Minibinder substitutions against a zinc finger CGNR domain-containing protein

An asparagine stood out at the binding site of this zinc finger CGNR domain-containing protein, offering a polar amide beside a helical surface rich in alanine, leucine and valine.

Target sequence: MHLNPYGEDAVKLAADLANRRPADACELTDRCRAAGLVVEGPATPEDLERTGEVLDAWEKVVDTTDEHERAELVNRMLAAAAAYPRMTNHVGTGWHLHYRDAGQPLGGVLFSLIAVGTALHLAGRGVHRLRRCAVTECTTIFADTSRTGRQRYCSPRCANRDAVRRHRARVA

Starting minibinder, 63 residues: MSSEARLLEAKIKALQTAAMIAESLKDQAEHVGDEKEARELQDVIEDLEKQIAGAKERLRALQ

Computed backbone of the complex, before any changes:
Amino acid sequence: MHLNPYGEDAVKLAADLANRRPADACELTDRCRAAGLVVEGPATPEDLERTGEVLDAWEKVVDTTDEHERAELVNRMLAAAAAYPRMTNHVGTGWHLHYRDAGQPLGGVLFSLIAVGTALHLAGRGVHRLRRCAVTECTTIFADTSRTGRQRYCSPRCANRDAVRRHRARVA
Amino acid sequence: MSSEARLLEAKIKALQTAAMIAESLKDQAEHVGDEKEARELQDVIEDLEKQIAGAKERLRALQ
């Protein structure tokens, strides 16, 4: 997994996981590896639970429309992510190489990637670029990476479906 | 404080925290031997520092 200047890869992973929650730790591991994240060993049930918690917090960011409130929610996610790595790594002992060789649990890595990627995506492209599809029955979350920032639909399929509906309503 | 200044302050805080977490992600990448990811995270950290400096300058101009 690579963070780019706009946080697109991390936000796309967050959306993918949120749109179809992993059924178990094995699926979580497989989907993270497929997304390019280097994962040491299989995810644990705790990693799955932690991933669910970060996605729940992240979906609140998605569903908040006020720009200042949304930024505050992102700051809350970032603060939580910052505390997590320090609590698990035993930083500050006299055996610093030993502690620096200790990896983070997958749940903590995902929390960090999603929080930073979301901040980068929204800071670089605007707070409004993370939203749910405009089709009423579709709940798909997407990151708007278009140049204009005016993408309304998660896919061309949903855009076409809505266009047909609007045409039929106008003719009725 | 103006609503633009308040949003800039929230953005600066977010970028500063993101830089600290990006350093932790870089340590993780080094731990797993992903040298390419570690170099890319260093570039992200430097970009974040530039964005923070720019946002602080803009905030001062609003005050």

In the starting design, the binder's first helix lay across that asparagine, N75, and target L78, A81, A82 and V116. Its second helix met target H2, L3 and L120. All structures and binding outcomes here were computed, and none was measured experimentally.

Trial 1. L25E and E40R were examined together, replacing a first-helix leucine that rested on target S112 and a second-helix glutamate hydrogen-bonded to target H2. Predicted binding was diminished, and the pair was dropped. No reliable pose emerged. Either a charge at 25 or the charge reversal at 40 could have been responsible.

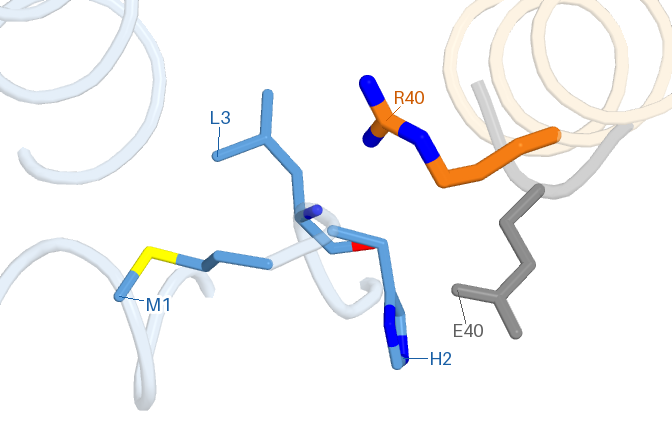
E40R is shown near target M1, H2 and L3, with the old side chain gray, the new one orange and target residues blue. Dashes in these pictures mark polar contacts in a single prediction; the description keeps to bonds found in a majority of the models.

Trial 2. D27E lengthened a first-helix side chain that had no stable target contact. Introducing it left predicted affinity about unchanged, and it was not kept. E27 also stayed free, which probably explained the tolerance, although binder L25 and E37 now reached target M1.

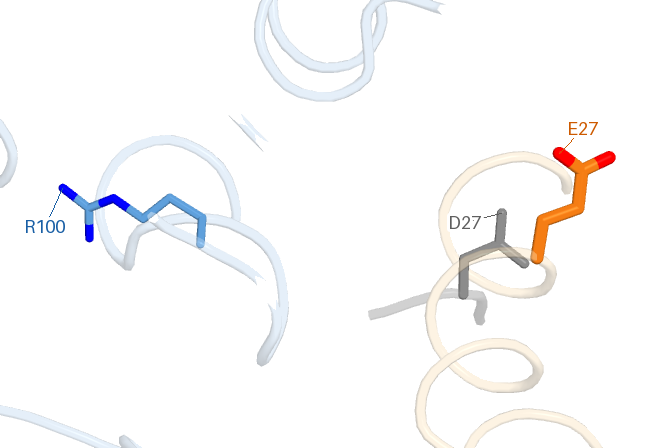
D27E is shown with target R100.

Trial 3. I21F replaced a first-helix isoleucine nestled among target L78, A81, A82, S112 and V116. Against the working design, the computed outcome was a loss, so I21 stayed. The variant could not be placed with confidence, and its rigid ring may have been too bulky for this patch.

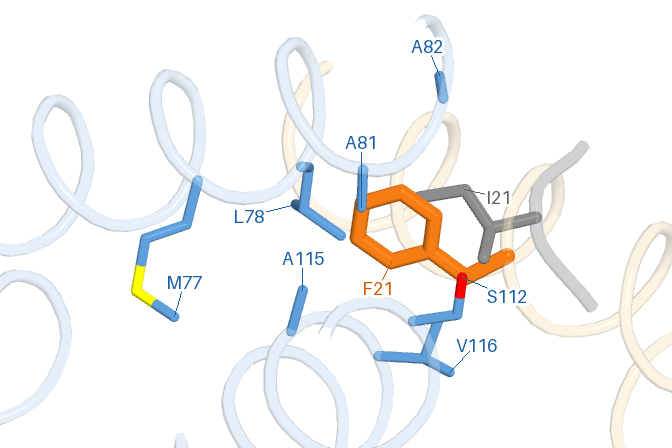
I21F is overlaid on the earlier pose, among target L78, A81, A82, S112 and V116.

Trial 4. I21R put arginine in place of the same closely surrounded isoleucine. Once it was made, the modelled interaction was severely undermined, and I21 again stayed. No dependable pose was found. Burying a long, charged side chain against mostly nonpolar residues was the likely cost.

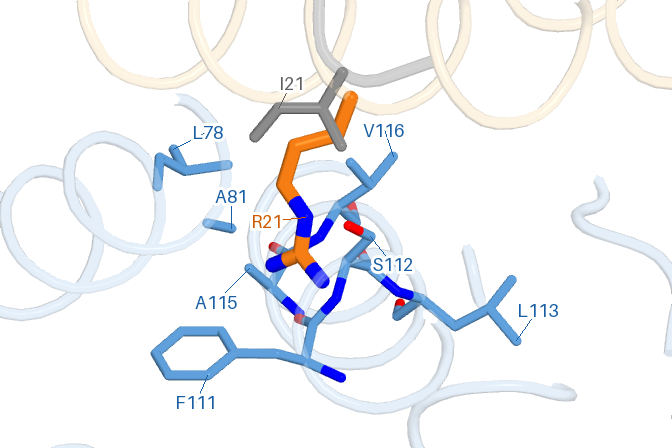
I21R is overlaid on the earlier pose, among target L78, A81, S112 and V116.

Trial 5. L25W replaced the leucine on target S112, while A55K replaced a second-helix alanine with no lasting contact. The binder was predicted to bind far more tightly, and this became the working design. In a shifted pose, W25 spread over target L3, R100, S112, L113 and V116, K55 grazed target A123, and binder I21 left target L78. The broad indole plausibly buried more surface, but this trial did not separate the two substitutions.

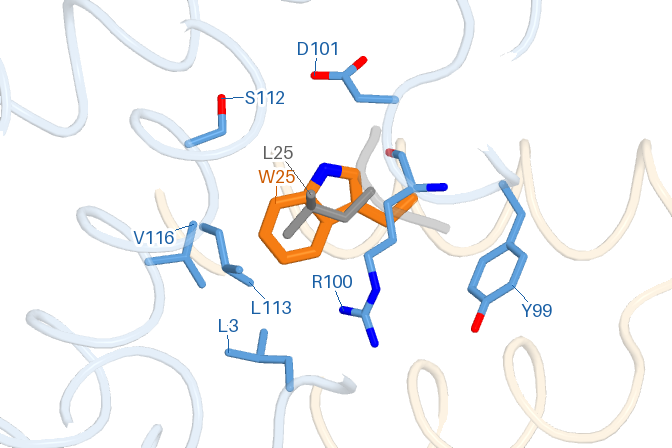
L25W is shown with target L3, R100, S112, L113 and V116.

Trial 6. K13Q and A14T were examined in the first helix, where K13 lay against target N75 and the A14 backbone hydrogen-bonded to it. Predicted binding was greatly diminished, and both were discarded. Q13 only brushed N75, while T14 kept the backbone bond, added another hydrogen bond to N75 and met target L78 and A119. Binder Q28 also reached target H98, and binder D34 formed a salt bridge with target R100. Lost lysine packing or the poor helix propensity of threonine may have outweighed these additions.

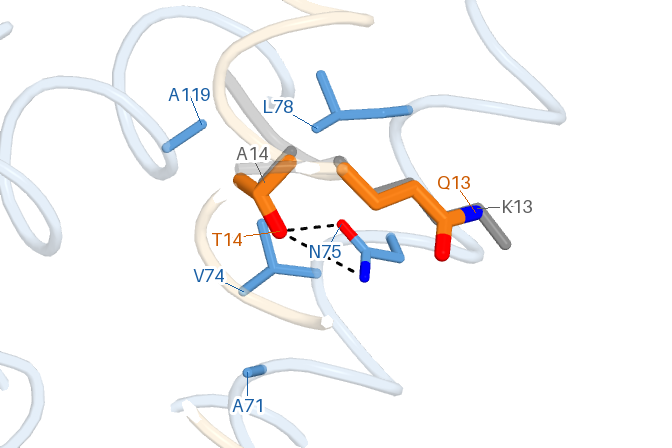
K13Q and A14T are shown with target N75, L78 and A119.

Trial 7. K11L replaced a first-helix lysine that skimmed target V127. Introducing it greatly increased predicted affinity, and it joined the working design. L11 settled on target A123, binder L7 reached target V127, and binder Q51 and K55 hydrogen-bonded to the backbones of target G124 and A123, respectively. Leucine probably suited this nonpolar surface better than a charge did, helping nearby residues seat.

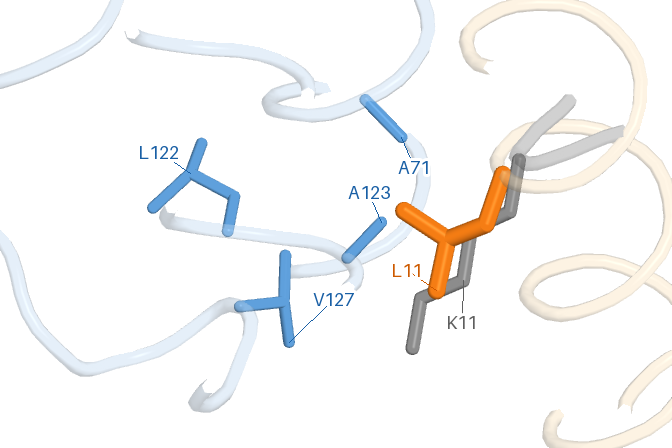
K11L is shown with target A71, L122, A123 and V127.

Trial 8. S24R replaced a first-helix serine that had no consistent target partner. Relative to the working design, the predicted outcome was a wash, and S24 stayed. The pose shifted, with R24 hydrogen-bonding to the backbone of target A82 and lying against A82 and P85. The cost of ordering a flexible arginine may have cancelled any benefit.

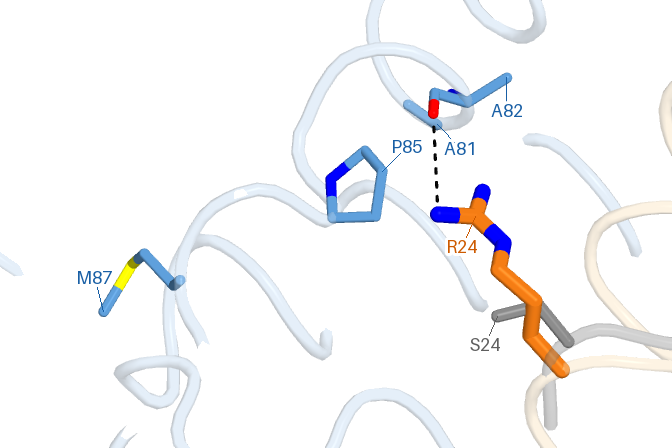
S24R is shown with target A81, A82, P85 and M87.

Trial 9. A19S was paired with S24R, at two first-helix positions without stable target contacts. Once both were made, the modelled interaction was essentially preserved, and neither was retained. S19 remained free, R24 bonded to the target A82 backbone but approached target R86, and binder V44 lost target L3. Repulsion between the arginines may have offset the new bond.

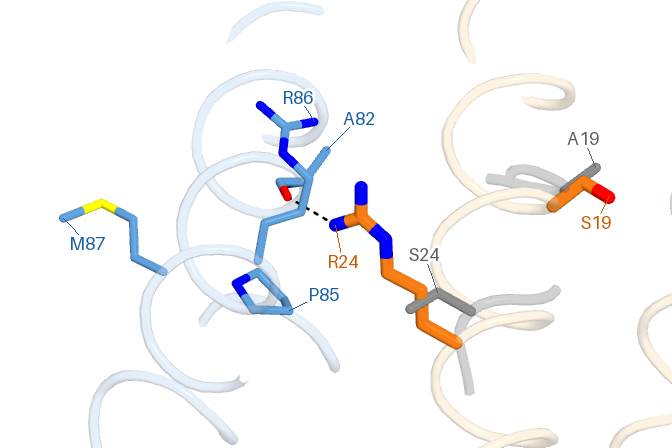
A19S and S24R are shown with target A82, P85, R86 and M87.

Trial 10. D34V changed a binder loop residue that lightly touched target V91 and H98. The variant was expected to bind about as before and was set aside. V34 merely grazed target G92 and H96, suggesting that this position contributed little with either side chain.

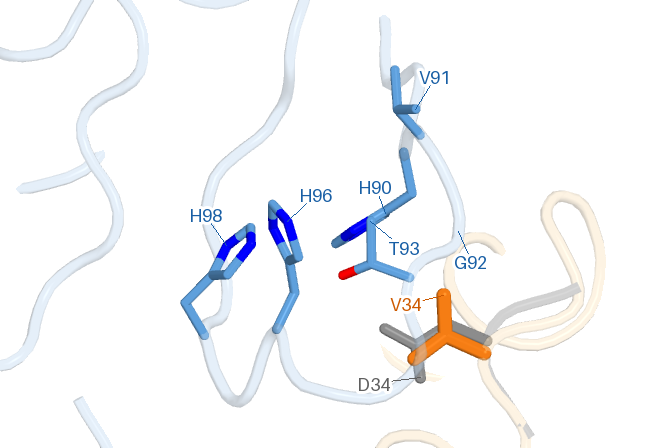
D34V is shown with target V91, G92, H96 and H98.

Trial 11. V32H was examined at the end of the first helix, where valine leaned on target V91 and R100. Predicted binding was largely unaffected, so V32 stayed. H32 rested on target Y99 instead, apparently an even trade.

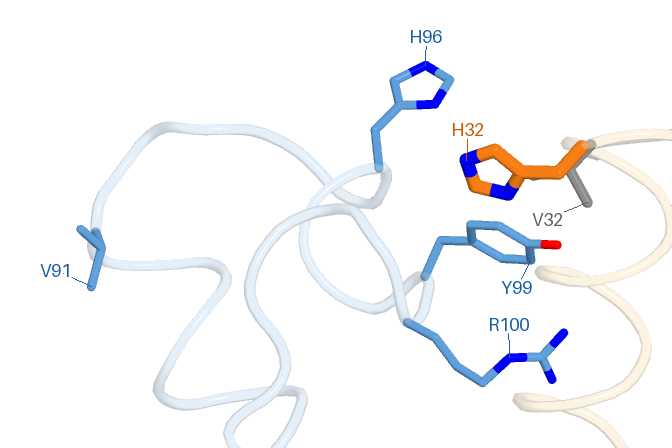
V32H is shown with target V91, H96, Y99 and R100.

Trial 12. L15M replaced a first-helix leucine lying against target A123. Introducing it left computed affinity about the same, and it was not carried forward. M15 kept that contact, although binder Q51 lost its bond to target G124. The two similarly sized hydrophobic side chains seemed interchangeable here.

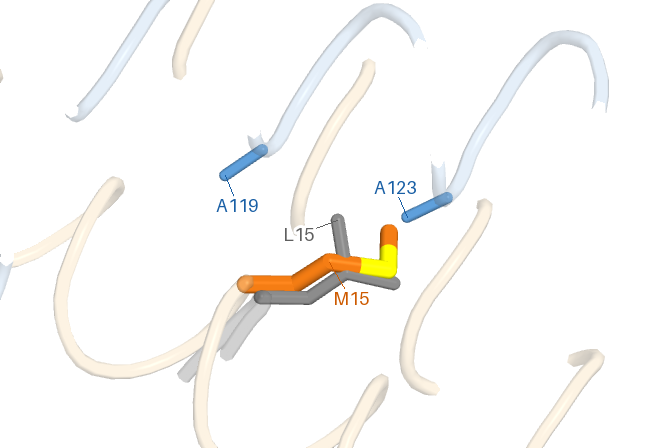
L15M is shown with target A119 and A123.

Trial 13. K55I removed the lysine that lay against target A123 and hydrogen-bonded to its backbone. Compared with the working design, the predicted outcome was a large loss, and K55 stayed. I55 made no sustained contact, probably because it lacked both the reach of lysine and its hydrogen-bonding amine.

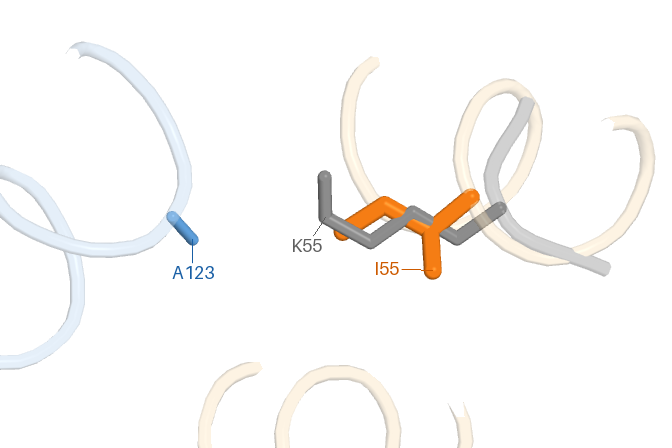
K55I is shown with target A123.

Trial 14. A14M enlarged the alanine whose backbone bonded to target N75. Once it was made, the computed interaction held roughly steady, and A14 was retained. M14 kept the bond and reached target A71, V74, L78 and A119, while binder L7 lost target V127. The added packing may have been offset by that loss, and size at 14 alone seemed unlikely to explain trial 6.

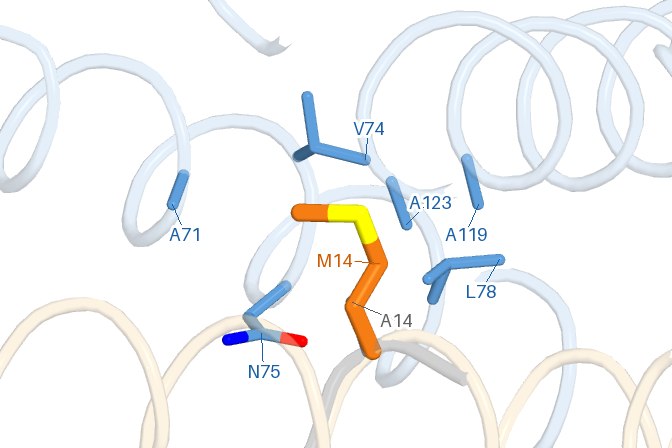
A14M is shown with target A71, V74, N75, L78 and A119.

Trial 15. E37Q neutralized a second-helix glutamate in glancing contact with target M1. The binder was predicted to bind much as before, and E37 stayed. Q37 touched M1 just as lightly, so the charge probably mattered little.

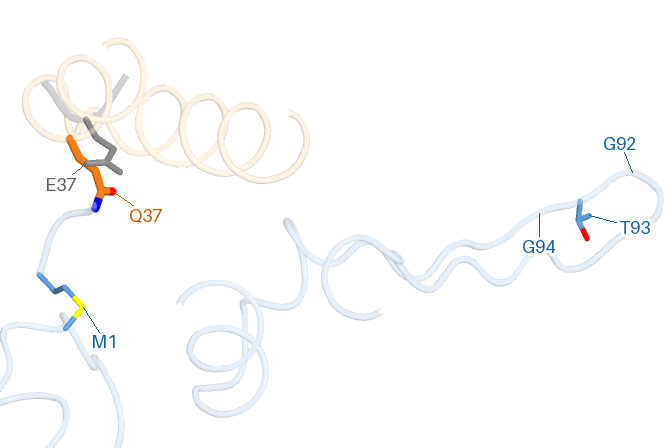
E37Q is shown with target M1, G92, T93 and G94.

Trial 16. L48V was examined in the second helix, where leucine pressed on target L120. Predicted binding was enhanced, and the substitution entered the working design. V48 scarcely reached L120, and binder Q51 lost its bond to the target G124 backbone. These contacts did not explain the gain.

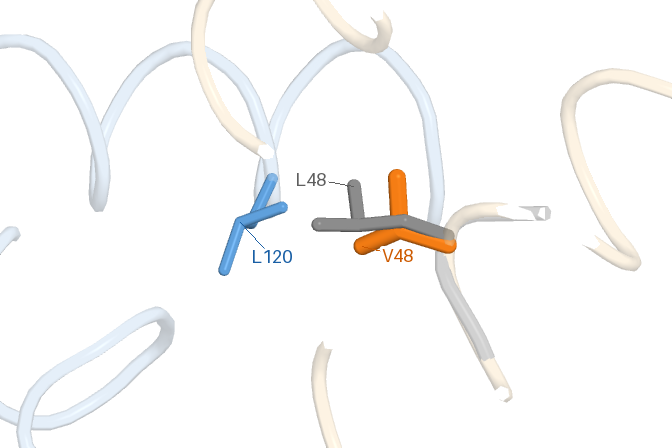
L48V is shown with target L120.

Trial 17. S24N placed an amide at the first-helix serine that lacked a stable target contact. Introducing it left predicted affinity about level, and it was not kept. N24 only brushed target R86, consistent with a peripheral position.

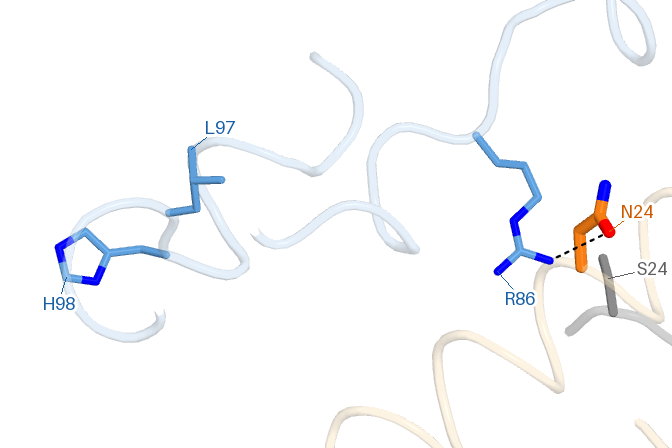
S24N is shown with target R86, L97 and H98.

The best design came from trial 16 and carried K11L, L25W, L48V and A55K. It had a confidently modelled interface and was predicted to bind far better than the start.

Final sequence: MSSEARLLEALIKALQTAAMIAESWKDQAEHVGDEKEARELQDVIEDVEKQIAGKKERLRALQ

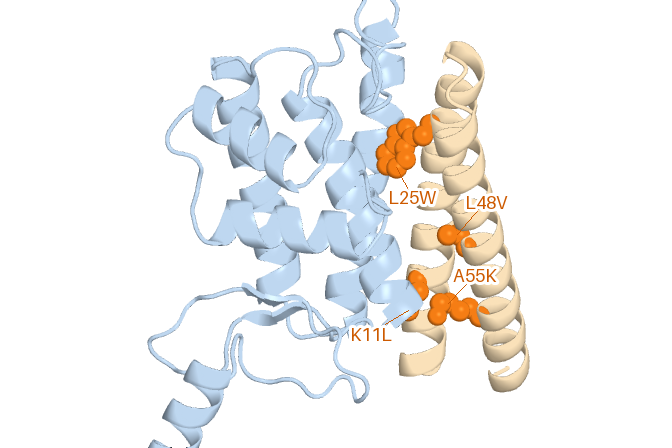
The final complex is shown with the target pale blue, the binder pale orange and side chains that differ from the start as orange spheres.

Overall, the predictions favored a hydrophobic face on the binder's first helix: leucine at 11 and leucine or methionine at 15 against target A123, and isoleucine at 21 against target A81, A82 and V116. Tryptophan at 25 covered target S112, L113 and V116, though it was never tested alone. Target N75 was held by the backbones of binder A10 and A14 and by packing from K13. On the second helix, the predictions favored lysine at 55, reaching the backbone of target A123, and valine over leucine at 48.

They disfavored lysine at binder position 11, phenylalanine and especially arginine at 21, isoleucine at 55, and the pairs L25E with E40R and K13Q with A14T. The substitutions tried at 19, 24, 27, 32, 34 and 37 made little predicted difference, even when they added contacts.